Student: The binder covers a surface of strands, flanking helices and loops on a fluoroacetyl-CoA-specific thioesterase-like domain-containing protein from Bacillota.

The target sequence is: MQKRIHHSIFMEEIQMNEKAIIKKEVTKDMLAVNVGSGSLSVLATPSICALFENASAQLAQRYLAPNKTTVGCSLSIDHTAPTPLGMTITVTAELVEHEGRSFRFHLTAEDEKGVCATGDHTRVEVSSRRFQQKADDKKNADN

The starting minibinder, 63 residues long, is: GLIARVRITMDMAAFEAERKKLVEELRAKSNLSEEELKEKGNEIYDDLIADYFAGFKVEVEGQ

Predicted structure:
């Protein structure tokens, strides 16, 4: 009896998901007390959200023509450890799915002492000019 | 522990339903090729997506 040799040269390349990494020293303008989201001198949750969106947007832009951008359509994060002024926050956006106009990301933020936030994010490709025009037109719309 | 949890979502189901409706209306009123319909469909997408950004649901939890 001859065993069938399944010679799968389906080179399923082991795909390493692409990443974008931003390293940022925590400055006064990023602190909860100064963005108005809390009373403490620690890195604000909204500041982490902004860094996550920035990293994700930069990564998605690599796939787009110059007249396109992305806009965020969901953001889900857990902020789990505080980071004080002067430490470095490292945010990583990992592209885990790109289908059609949609981009999905896994998010991680770390300081020198460990993980301080995680999450998921989705962005969609839009025409930069048309999206901006629609937003600007809101000022002239009858309510 | 948890300092904050943020959940922000756009209603993508409502957007997709309206987008598909508009594409189907275009298909019904014209004899566009598949490629032409894709191109016009992209224009519909670009014009519609901004209207749905006002529908974000925001949930914030802190401890």
């Amino acid at each position: 009896m001859q065993k069938r040799i399944h010679h799968s040269i389906f080179m399923e390349e082991i795909q390493m998901n692409e990443k974008a990494i931003i390293k940022k020293e925590v400055t006064k303008d990023m602190l909860a007390v100064n963005v108005g989201s809390g009373s403490l001198s620690v890195l604000a949750t909204p500041s982490i959200c902004a860094l996550f969106e920035n990293a994700s947007a930069q990564l998605a832009q690599r796939y787009l023509a110059p007249n396109k951008t992305t806009v965020g359509c969901s953001l889900s994060i857990d902020h789990t450890a505080p980071t004080p002024l002067g430490m470095t926050i490292t945010v990583t956006a990992e592209l885990v799915e790109h289908e059609g106009r949609s981009f999905r990301f896994h998010l991680t933020a770390e300081d020198e002492k460990g993980v301080c936030a995680t999450g998921d994010h989705t962005r969609v490709e839009v025409s930069s000019r048309r999206f901006q025009q629609k937003a600007d037109d809101k000022k002239n719309a009858d309510n | 522990g948890l300092i904050a949890r943020v959940r922000i979502t756009m209603d993508m189901a409502a957007f997709e339903a309206e987008r598909k409706k508009l594409v189907e209306e275009l298909r019904a009123k014209s004899n566009l090729s598949e490629e032409e319909l894709k191109e016009k469909g992209n224009e519909i997408y670009d014009d519609l997506i901004a209207d749905y950004f006002a529908g974000f649901k925001v949930e914030v939890e802190g401890q």

How do they meet?

Tutor: The binder's first strand pairs with the target strand from C73 to H79, while its second helix lies against target R101, V124, R130, F131 and K134. Every structure and every effect on binding here is computed, reflecting a prediction model's judgment of the interface, and none is measured.

Student: Binder Y45 rests against target R101. What does Y45->F do?

Tutor: The variant ranks lower, and the model cannot place it reliably. The missing hydroxyl may matter, though the contacts do not show how.

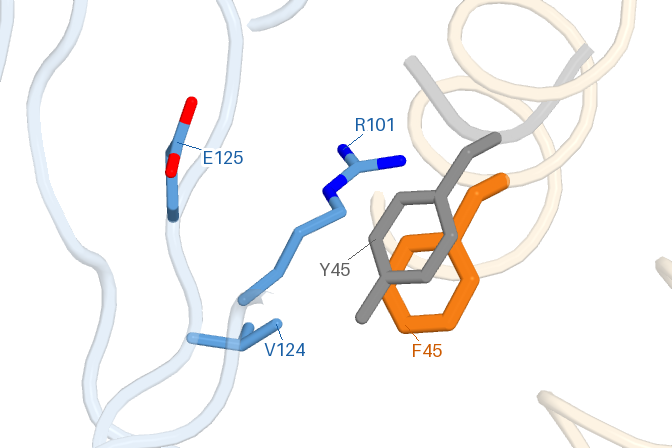
Y45->F near target R101, V124 and E125, with the old side chain gray, the new one orange and target residues blue. These views use one predicted model apiece and draw its polar contacts as dashes; the text follows the consensus of the predictions, so the two can differ.

Student: Binder F53 touches target V71, G72 and F131. What about F53->H?

Tutor: It ranks higher and becomes the working design. Histidine still meets V71 and F131 and hydrogen-bonds to the G72 backbone, so a ring with a polar group probably suits this spot.

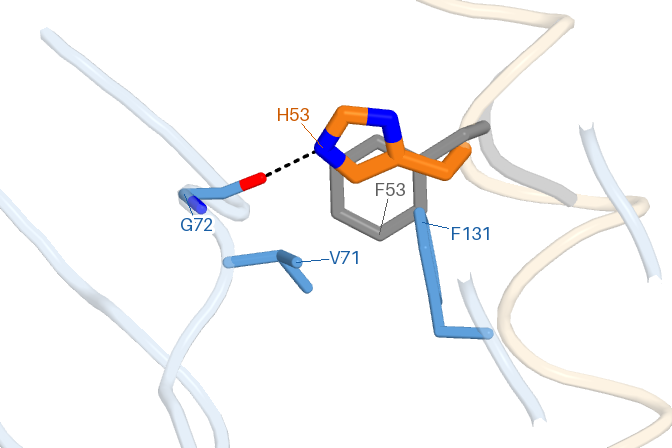
F53->H beside target V71, G72 and F131.

Student: And H53->W, putting a larger ring against those same residues?

Tutor: That is a poorer predicted binder, so H53 stays. Tryptophan makes the same contacts, but binder D46 stops packing against target S127. The extra bulk may nudge the helix.

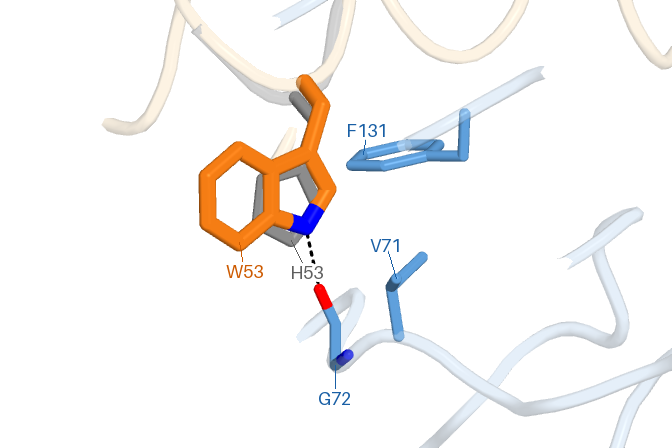
H53->W beside target V71, G72 and F131.

Student: Binder M10 touches target C73 and pairs with its backbone. How does M10->V fare?

Tutor: It is superior by the score and is carried forward. Both interactions persist, although binder F56 loses touch with target C73. Valine's preference for strands may steady the pairing.

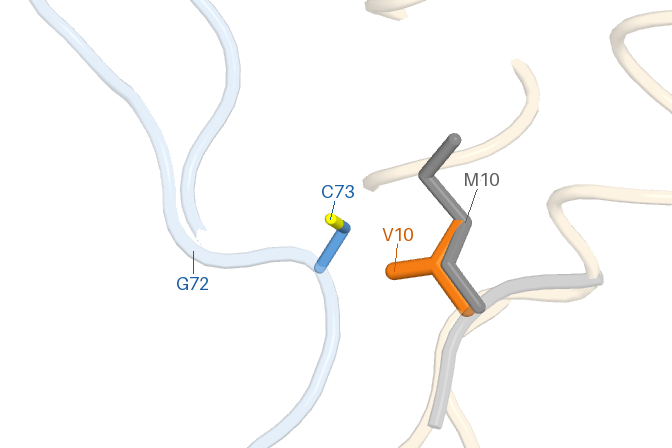
M10->V near target G72 and C73.

Student: Binder E43 lies against target R130. What happens with E43->W?

Tutor: The ranking is about the same, and E43 stays. Tryptophan also lies against R130, and binder D47 gains a salt bridge to target K134, apparently with little net benefit.

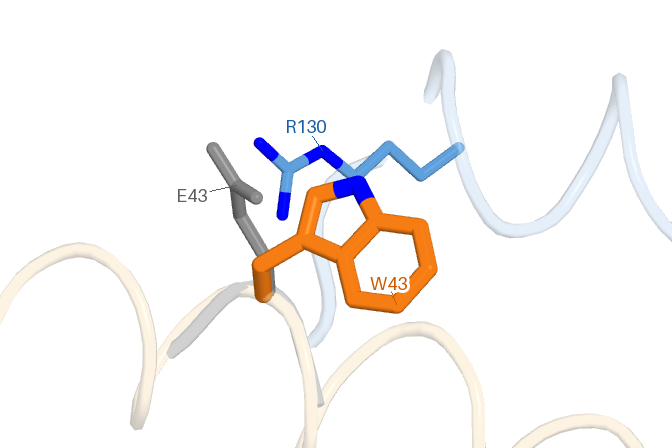
E43->W beside target R130.

Student: In the working design, binder D47 forms a salt bridge with target R130. What about D47->F?

Tutor: This is a better predicted binder, and the replacement is kept. The ring settles against target R130 and K134, while binder E43 and D46 gain salt bridges to R130. It probably covers the hydrocarbon stems of these basic residues, leaving their charges to neighboring acids.

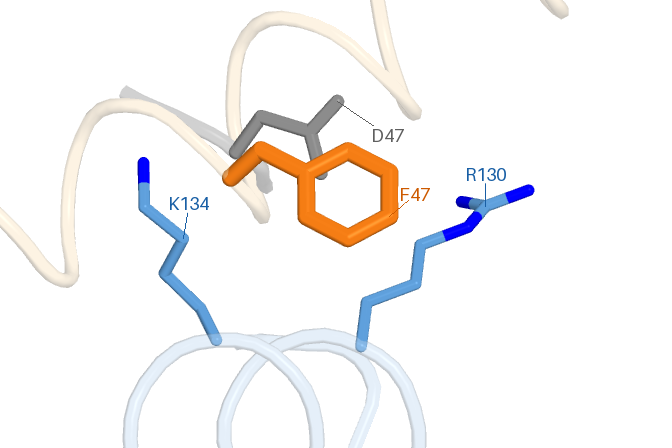
D47->F with target R130 and K134.

Student: Binder R5 makes a salt bridge to target D78. What follows from R5->M?

Tutor: The variant ranks far lower, with no dependable placement on the target. Methionine is uncharged, so the lost charge pairing is a likely cause.

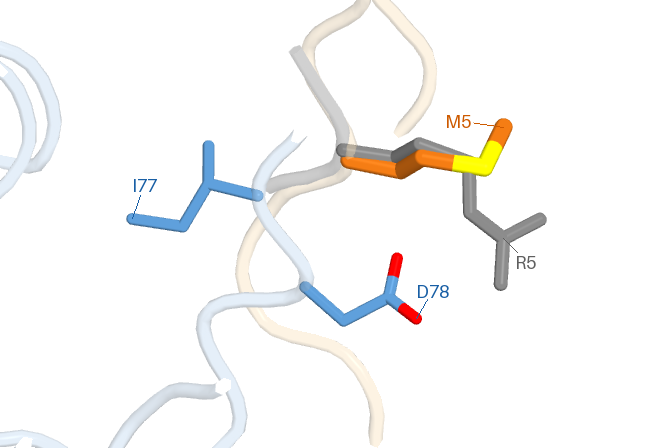
R5->M near target I77 and D78.

Student: Binder A50 sits against target F131 and K134. How does A50->I compare?

Tutor: By the score, it is far inferior. Isoleucine also reaches target A135, but binder F47 comes off target R130. A larger side chain may wedge apart surfaces that alanine lets lie close.

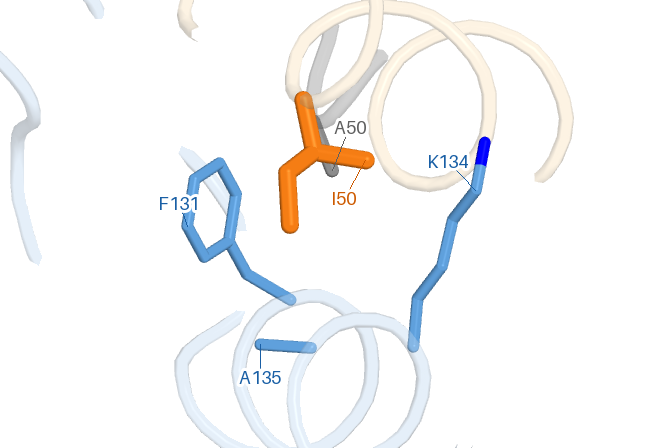
A50->I with target F131, K134 and A135.

Student: Binder A4 touches target T45 and pairs with the backbone of target H79. What does A4->H do?

Tutor: It ranks lower. Histidine retains both interactions and adds a hydrogen bond to T45, so fitting the ring in may cost more than that bond returns.

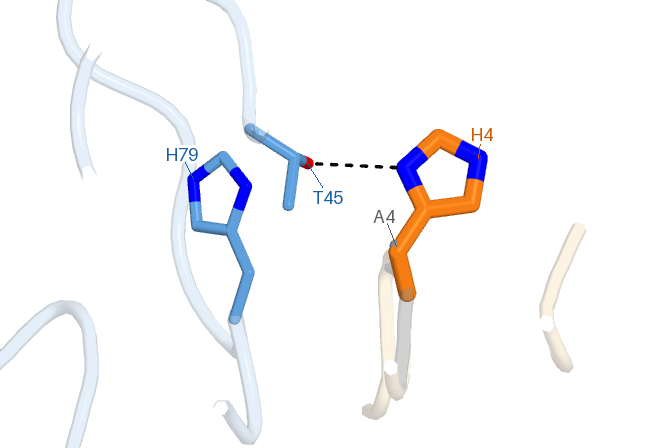
A4->H beside target T45 and H79.

Student: Binder D51 has a salt bridge with target K134. And D51->P?

Tutor: That gives a much poorer predicted binder. Proline touches K134 without pairing charges, and binder E43 loses its hold on target R130. Proline probably also distorts the helix, since it lacks a backbone amide hydrogen.

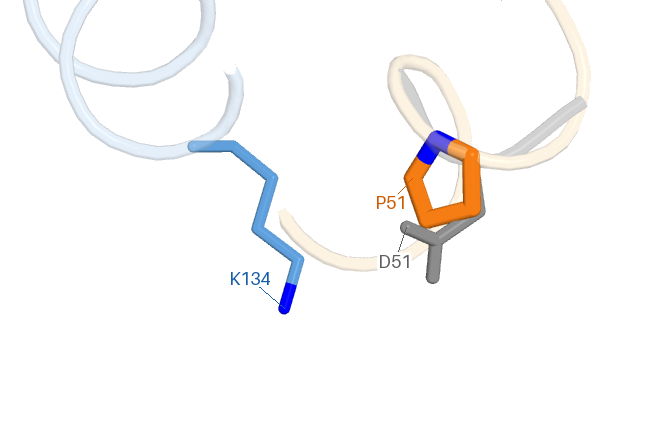
D51->P beside target K134.

Student: Binder N31 is in a loop with no lasting target contact. What about N31->D?

Tutor: It ranks about level, so the working design is unchanged. Aspartate likewise finds no regular partner on the target, which probably explains the indifference.

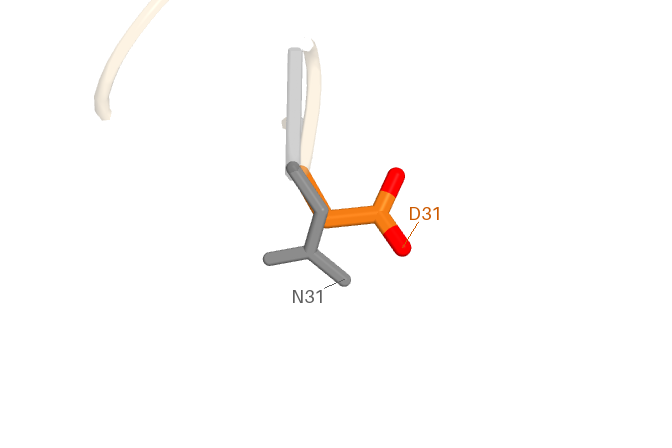
N31->D, with no target residue close enough to draw.

Student: Binder Y45 still rests against target R101. What does Y45->F do in the present working design?

Tutor: Here it ranks far lower. Phenylalanine touches target R101 and V124, while binder E43 loses its salt bridge to target R130. This again suggests a role for the hydroxyl, although it has no evident bonding partner in the working design.

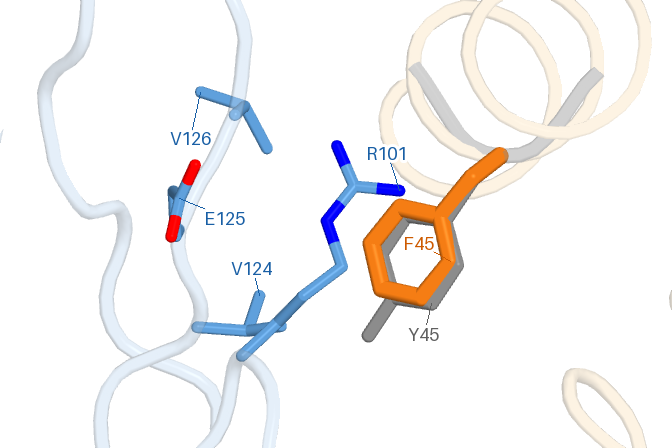
Y45->F with target R101, V124, E125 and V126.

Student: Binder R7 hydrogen-bonds to target S76 and the I77 backbone, and forms a salt bridge with target D78. How does R7->D fare?

Tutor: It is far inferior by the score. Aspartate only grazes target L75 and S76. It is probably too short to replace arginine's bonds, and D78 may repel it.

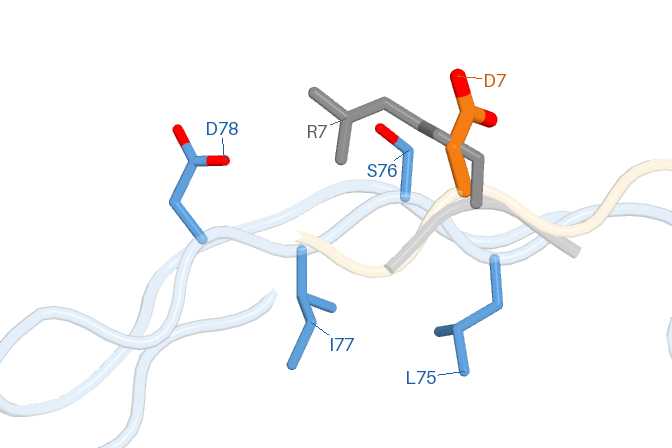
R7->D near target L75, S76, I77 and D78.

Student: Binder I3 pairs with the backbone of target H79 and lies along target H79 through P82. What about I3->H?

Tutor: The result is a poorer predicted binder. Histidine merely brushes target H79 and T80, and binder A4 loses target T45. The polar ring seems to seat this end of the strand less well.

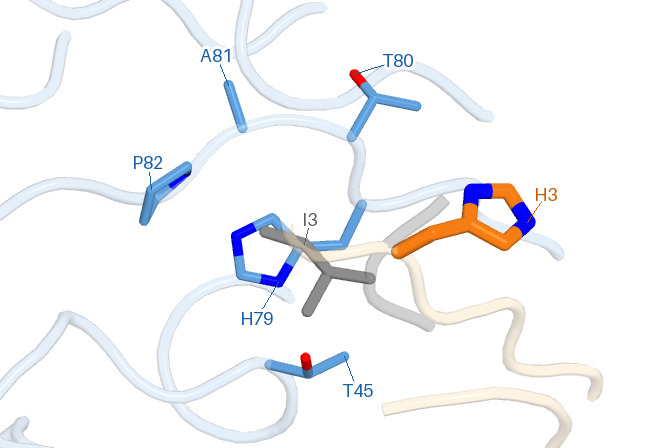
I3->H near target T45, H79, T80, A81 and P82.

Student: Back at binder A4, against target T45 and H79, what does A4->L do?

Tutor: It ranks far lower. Leucine has the same contacts, so they do not explain the drop. Taken with the histidine result, it suggests there is little room here.

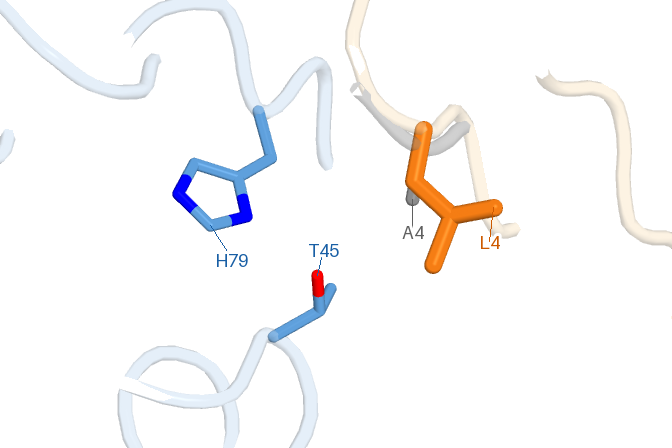
A4->L beside target T45 and H79.

Student: Binder F56, in a loop, now has no persistent target contact. What happens with F56->R?

Tutor: The variant ranks higher and becomes the working design. Arginine has no lasting target partner either, though binder V6 gains contact with target C49. Replacing a possibly exposed hydrophobic ring may help indirectly, but the cause is unclear.

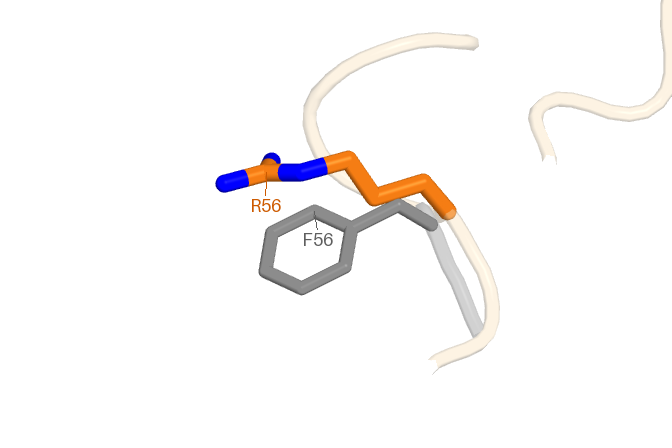
F56->R, with no target residue near enough to show.

Student: What about Y45->E, where the binder's tyrosine leans on target R101?

Tutor: It is a much poorer predicted binder. Glutamate forms a salt bridge with R101, but binder N42 loses its hydrogen bond to that residue, and binder V10 loses its backbone pairing with target C73. Charge apparently cannot substitute for tyrosine's ring and hydroxyl.

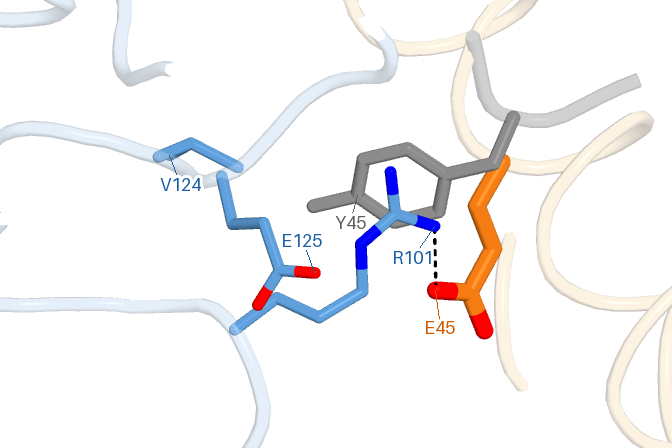
Y45->E with target R101, V124 and E125.

Student: Binder V6 nestles against target C49 and I77 and pairs with the I77 backbone. And V6->D?

Tutor: It ranks far lower, and the model settles on no trustworthy arrangement. Placing a charge against this hydrophobic patch is probably costly, and aspartate also suits strands poorly.

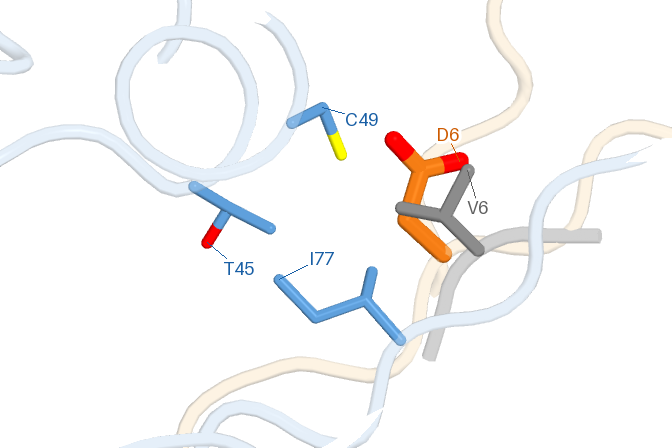
V6->D near target T45, C49 and I77.

Student: Binder N42 hydrogen-bonds to target R101. What does N42->D do?

Tutor: By the score it is roughly equal, so N42 stays. A salt bridge to R101 replaces the hydrogen bond, and either interaction seems to serve.

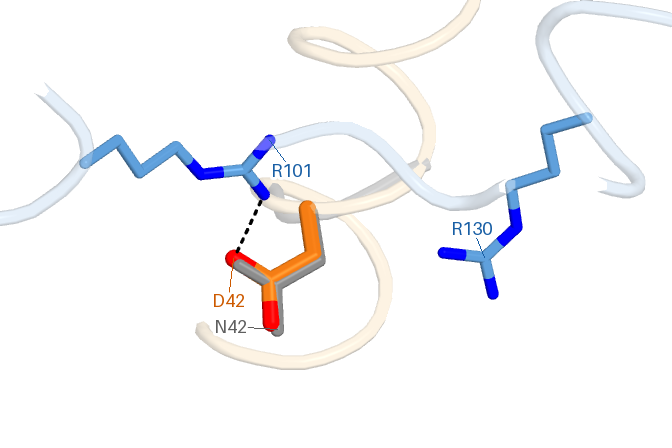
N42->D near target R101 and R130.

Student: Which design stands highest overall?

Tutor: The one carrying M10->V/D47->F/F53->H/F56->R. It ranks far higher than the start, and its interface is predicted with confidence.

Its sequence is: GLIARVRITVDMAAFEAERKKLVEELRAKSNLSEEELKEKGNEIYDFLIADYHAGRKVEVEGQ

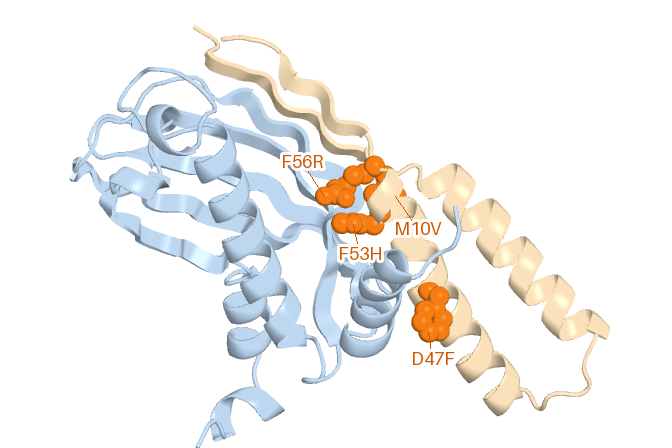
The final complex, with the target pale blue, the binder pale orange and side chains that differ from the start as orange spheres.

Student: What does this target want from a binder?

Tutor: The predictions favor a strand paired along target C73 to H79, with branched hydrophobic residues at binder positions 3, 6 and 10. They favor a small alanine at 4, and arginines at 5 and 7 facing target D78 and S76.

On the binder's helix, they favor tyrosine at 45 against target R101, phenylalanine at 47 across target R130 and K134, alanine at 50, and histidine at 53 reaching the target G72 backbone. Binder D46 and D51 complement the target's basic residues. Positions 31, 42 and 43 tolerate the replacements tried, and arginine is preferred to phenylalanine at 56.

The predictions argue against bulk at binder positions 4 and 50, histidine at 3, methionine at 5, aspartate at 6 or 7, phenylalanine or glutamate at 45, proline at 51 and tryptophan at 53. An added hydrogen bond or salt bridge is no assurance of better predicted binding when the side chain fits its surroundings less well.